Q: What is the target?

A: It is an aspartyl protease from Paenibacillus, possibly a single domain of it. The site spans strands and loops, mixing hydrophobic side chains with several aspartates.

Q: The target sequence is: MKIEYRDGLLFTEITVHFNGEKKVINNIVIDTGASHTLISQDEVDDIGIQVGDFILRDVLIDFTSFKYHNINGLLGLDILVKGKFNVDLENFKLSRS

The starting minibinder, 63 residues long, is: SSLFNFKLDPESENFEEQVEQAMQEMMEELLEEAEEQGGDEKVKARIVVMFLRLLERWLRFRR

Predicted structure:
């Protein structure tokens, strides 16, 4: 999974799975300072979160109507730790061991 | 604008929405200030992330 480094932040994309459908959400900030993942999206039930090839279900994701300018949320430690992700700042890649 | 003119009522049925709205308005005022001072995208992005982190903490406390 590719990381875009700009504006002093690390951006990636995630895919939200719900009701048999998928939605790609760009401009998610990787944030080890966030305990929980927060997405600027209307709340939906029974979701899965996909980062690269990793899919996580049964995770409690916060949703907010809080919106600003090409930043659509935070990817927090809840997903980063549970998915065992490596944040590779040399190659700007989000990967799993 | 009246950044801190909100009257927050912890007993209100919509108190949580009041807090979230106040955060949104504070963020927007700081973004307007940043735009007036040069519109640096790095500064604006940092402001947004700061408020998203605050909101994440707030939503956590509601659980």
């Amino acid at each position: 999974m590719k990381i875009e480094y700009r504006d002093g932040l690390l951006f990636t994309e995630i895919t939200v799975h719900f009701n048999g459908e998928k939605k790609v959400i760009n401009n998610i900030v990787i944030d080890t300072g966030a305990s929980h993942t927060l997405i600027s999206q209307d709340e939906v039930d029974d979701i899965g979160i996909q980062v690269g090839d990793f899919i996580l279900r049964d995770v409690l994701i916060d949703f907010t109507s809080f919106k600003y300018h090409n930043i659509n949320g935070l990817l927090g430690l809840d997903i980063l730790v549970k998915g065992k992700f490596n944040v590779d700042l040399e190659n700007f890649k989000l990967s799993r061991s | 604008s009246s950044l801190f003119n909100f009257k927050l009522d912890p007993e209100s049925e919509n108190f949580e929405e009041q807090v979230e709205q106040a955060m949104q308005e504070m963020m927007e005022e700081l973004l307007e200030e940043a735009e007036e001072q040069g519109g640096d995208e790095k500064v604006k992005a940092r402001i947004v992330v700061m408020f998203l982190r605050l909101l994440e903490r707030w939503l956590r406390f509601r659980r």

What kind of evidence is there?

A: All structures and outcomes here are computed predictions, and none comes from an experiment.

Q: What happens with L55G in the binder's second helix, where leucine rests against target L38, T64 and F66?

A: Predicted binding is about the same, so the start remains the running best. Glycine makes no steady contact, which suggests this leucine's packing is dispensable.

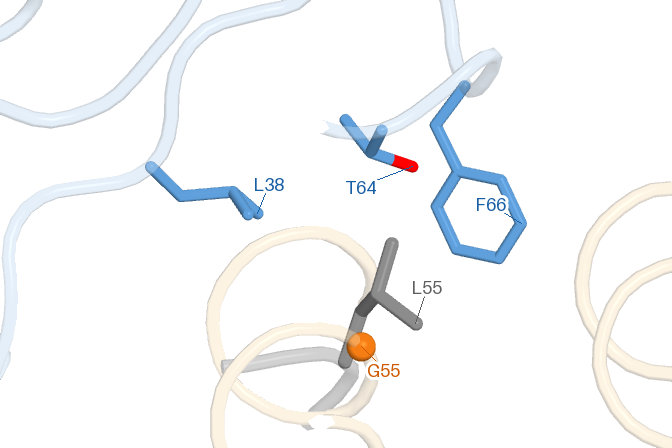
L55G beside target L38, T64 and F66, with the old side chain gray, the new one orange and target residues blue. These views use one predicted model apiece and draw its polar contacts as dashes; the discussion ignores those that don't recur across predictions.

Q: What about Q24E+R53Y? Binder Q24, in the first helix, touches target F66, while R53, in the second, forms a salt bridge with target D31.

A: This variant is predicted to bind worse and is dropped. E24 still touches F66, but Y53 trades the bridge for packing on target A34. The lost charge pair may be responsible, though this variant cannot separate the substitutions.

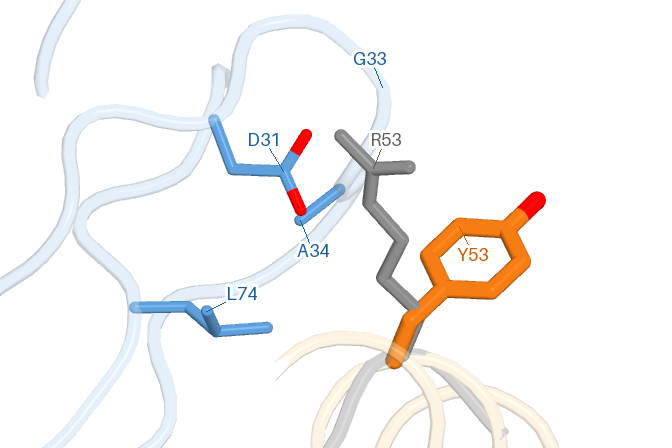
R53Y with target D31, G33 and A34.

Q: And A45R, where the second-helix alanine only grazes target D7, L9 and I71?

A: Predicted affinity decreases, so alanine stays. Arginine pairs with D7, packs against I71 and hydrogen-bonds to the target's H69 backbone, but also approaches target R6. Repulsion or crowding may outweigh those gains.

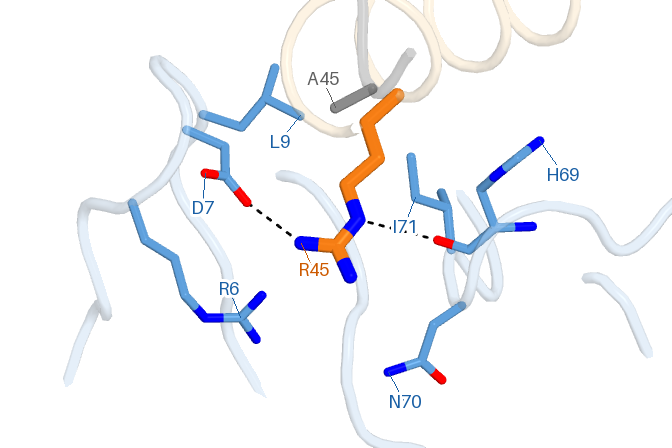
A45R among target R6, D7, H69 and I71.

Q: Binder L31, in the first helix, lies against target Y68. What does L31K do?

A: It leaves predicted affinity essentially level and is not kept. Lysine touches target F66 and Y68, so its hydrocarbon stem may stand in for leucine.

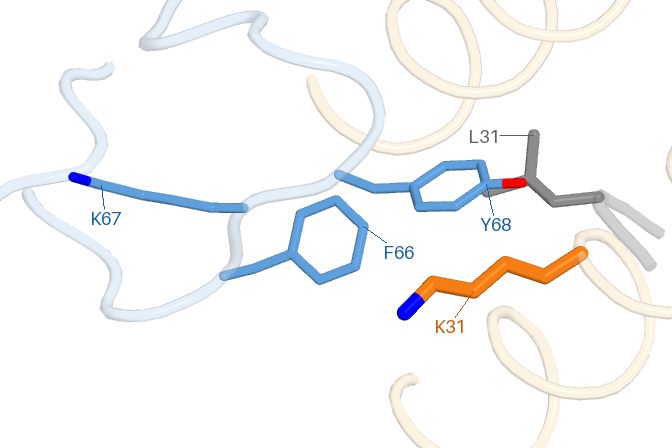
L31K near target F66 and Y68.

Q: How does K42E+R60Q fare? In the second helix, K42 touches target D7 and R60 touches target H36.

A: It is predicted to bind better and becomes the running best. Both contacts persist, and Q60 adds a hydrogen bond to target D62. That bond might help, but neither substitution can be credited alone.

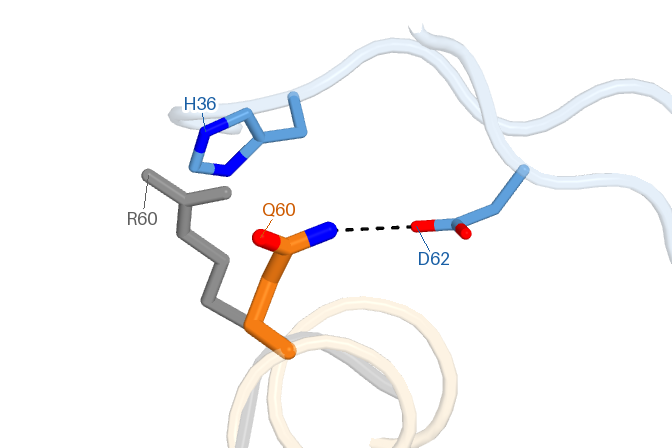
R60Q with target H36 and D62.

Q: On that background, what about E56L? This second-helix glutamate hydrogen-bonds to target H36 and packs against it and L38.

A: Predicted binding hardly changes, and glutamate stays. Leucine lies against target A34, H36 and L38, perhaps making up in nonpolar contact what it loses in hydrogen bonds.

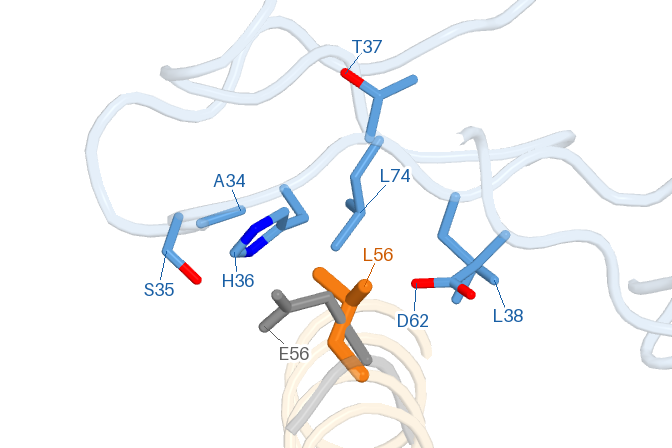
E56L beside target A34, H36 and L38.

Q: What if L55R replaces the leucine resting on target L38, T64 and F66?

A: The variant is a comparable predicted binder and is set aside. Of those contacts, arginine keeps only L38, again suggesting a tolerant position.

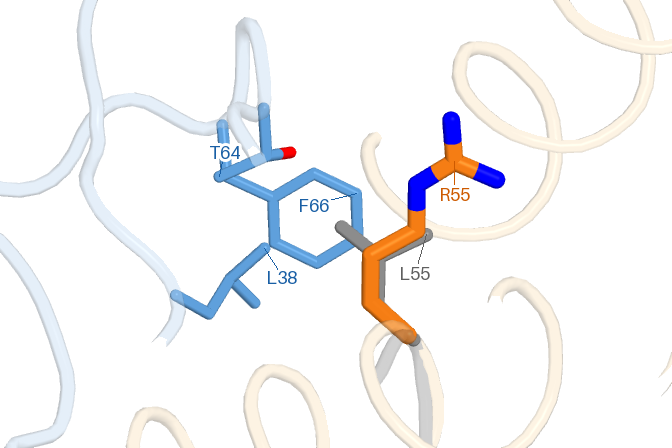
L55R with target L38, T64 and F66.

Q: And R53Y alone, at the arginine paired with target D31?

A: Predicted binding is weaker, so arginine remains. Tyrosine merely brushes target G33 and L74. With the substitution isolated, the likely cause is the missing salt bridge, which a neutral ring cannot supply.

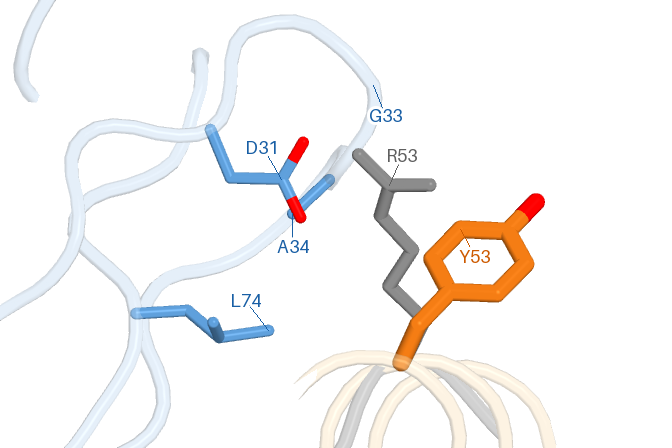
R53Y near target D31, G33 and L74.

Q: Binder R46, in the second helix, scarcely reaches target G8. What comes of R46Q?

A: Predicted affinity holds steady, and the running best stands. Glutamine hydrogen-bonds to the backbone of target D7 and G8, possibly just replacing bonds to water.

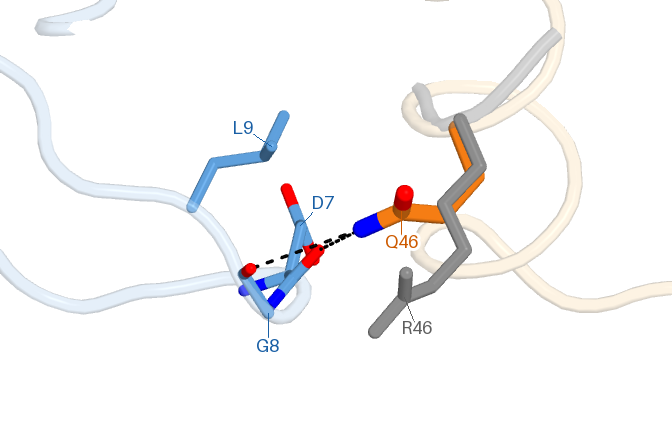
R46Q beside target D7, G8 and L9.

Q: What about N14V, at a binder loop position with no lasting target contact?

A: It is predicted to bind about as well and is not retained. Valine also stays clear of the target, which probably explains the indifference.

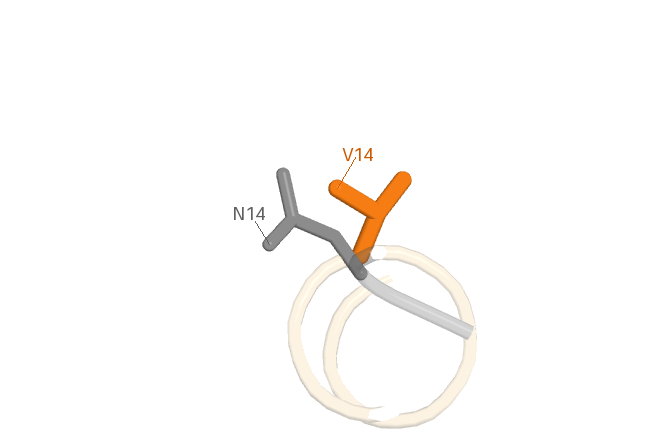
N14V, with the old binder laid onto the new pose and no target residue close enough to draw.

Q: And E28T, at a first-helix residue that likewise lacks steady contact?

A: There is no real shift in predicted binding, so E28 stays. Threonine does not engage the target either.

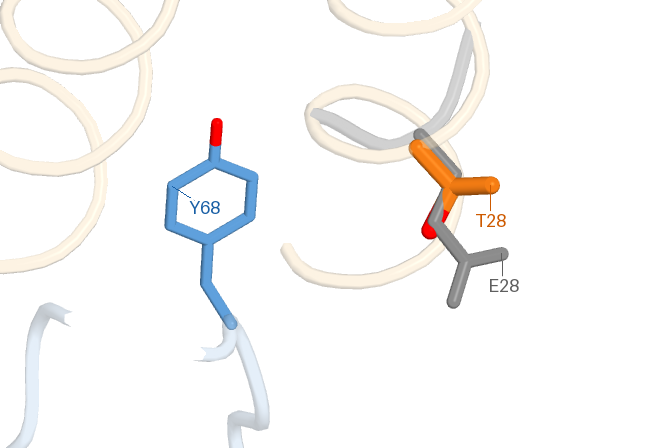
E28T with target Y68.

Q: Binder Q60 touches target H36 and hydrogen-bonds to D62. What does Q60Y do?

A: Predicted affinity is similar, and glutamine is kept. Tyrosine preserves the H36 contact without the D62 bond, which casts doubt on that bond as the explanation for K42E+R60Q.

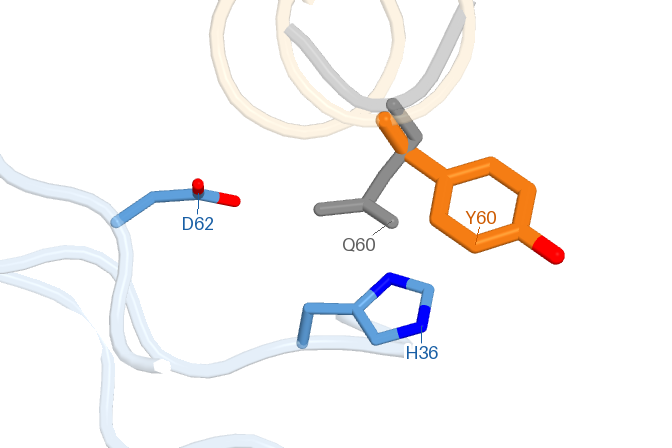
Q60Y beside target H36 and D62.

Q: How about L31K+A45D? Binder L31 rests on target Y68, and A45 lightly meets target D7, L9 and I71.

A: This is a poorer predicted binder and is discarded. K31 shifts to target F66. D45 hydrogen-bonds to target Y68 and N70 but sits against the negative D7. Since L31K alone is neutral on the starting design, suspicion falls on A45D, through repulsion or added bulk.

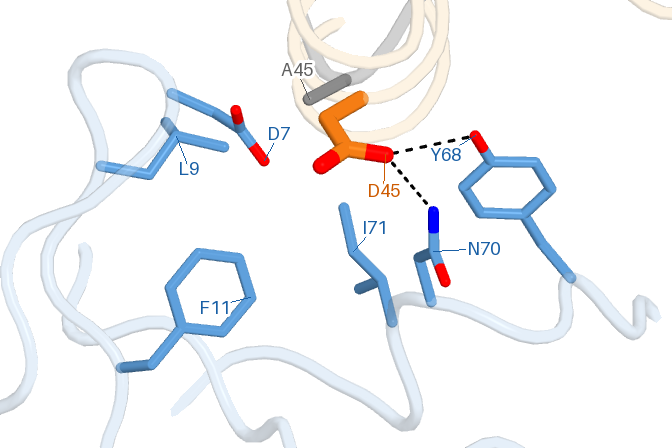
A45D among target D7, Y68, N70 and I71.

Q: What happens with L59K, where the second-helix leucine lies against target D62?

A: Predicted affinity increases, making this the running best. Lysine packs along target L38, D62 and T64 and hydrogen-bonds to the F63 backbone. A flexible chain with a positive tip plausibly suits this acidic, polar spot better than leucine does.

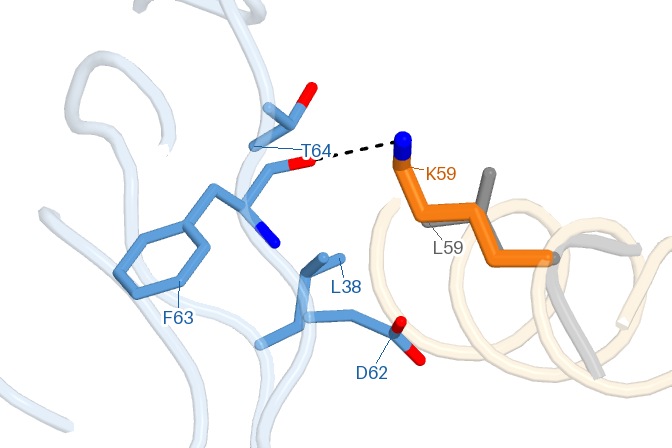
L59K with target L38, D62, F63 and T64.

Q: Binder L52, in the second helix, sits on target F66, G73 and L74. What about L52M?

A: Predicted binding is much the same, so leucine remains. Methionine keeps those contacts and also reaches target L38 and I71. Either hydrophobic side chain seems adequate for this patch.

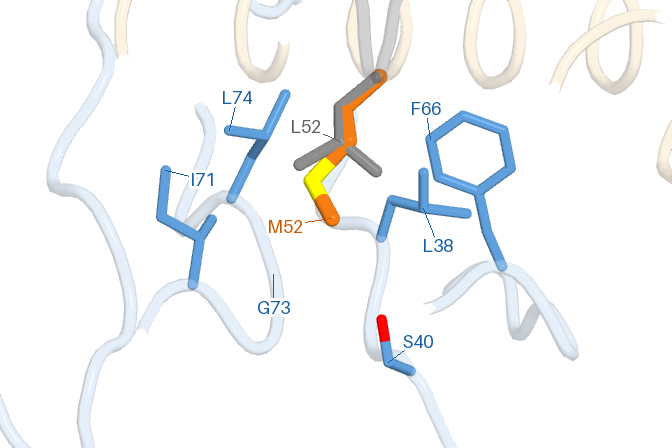
L52M among target L38, F66, I71, G73 and L74.

Q: And E56M, at the glutamate that hydrogen-bonds to target H36 and touches L38?

A: Predicted binding is stronger, and the substitution is carried forward. Methionine packs against target A34, H36 and L38. Leucine reaches the same residues without benefit, so hydrophobicity alone is no explanation. Methionine's flexibility may give a better fit, or binder K59, absent from the leucine variant, may matter.

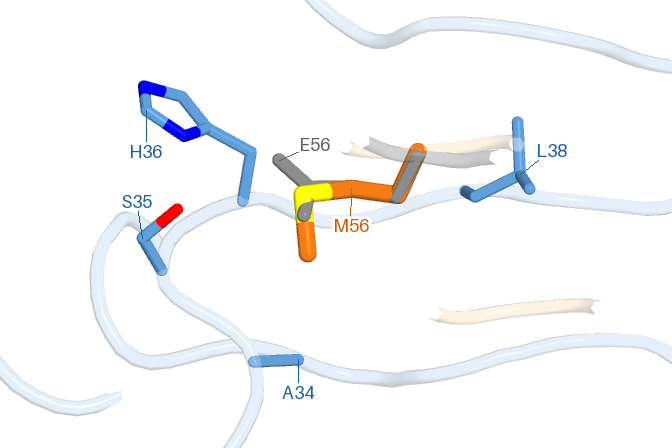
E56M beside target A34, H36 and L38.

Q: Which design is best overall?

A: It is K42E+E56M+L59K+R60Q, predicted to bind far better than the start, with a confidently modelled interface. Its sequence is: SSLFNFKLDPESENFEEQVEQAMQEMMEELLEEAEEQGGDEEVKARIVVMFLRLLMRWKQFRR

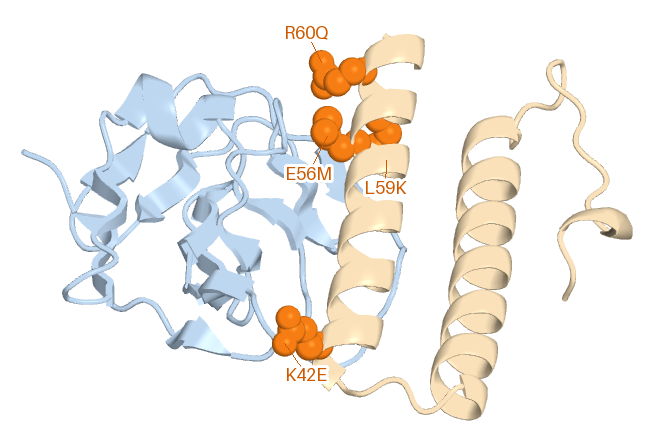
The final complex, with the target pale blue, the binder pale orange and side chains that differ from the start as orange spheres.

Q: What does this target want from a binder?

A: The predictions favor an interface carried mainly by the second helix. Binder V48, V49, F51 and L52 cover a hydrophobic surface including target L9, F66, Y68, I71 and L74, while first-helix M27 and L31 help cover the aromatic rings. Among these, only positions 31 and 52 are varied, and they tolerate lysine and methionine respectively.

The clearest preferences are arginine at binder 53 facing target D31, methionine at 56 against target A34, H36 and L38, and lysine at 59 beside target D62 and the F63 backbone. Binder E42 and Q60 are favored as a pair, though 60 also accepts tyrosine, and 55 is permissive.

The predictions argue against trading the salt bridge at 53 for tyrosine, and against replacing the small alanine at 45 with a larger side chain of either charge. Extra contacts alone, as at binder 46 and 52, do not ensure stronger predicted binding.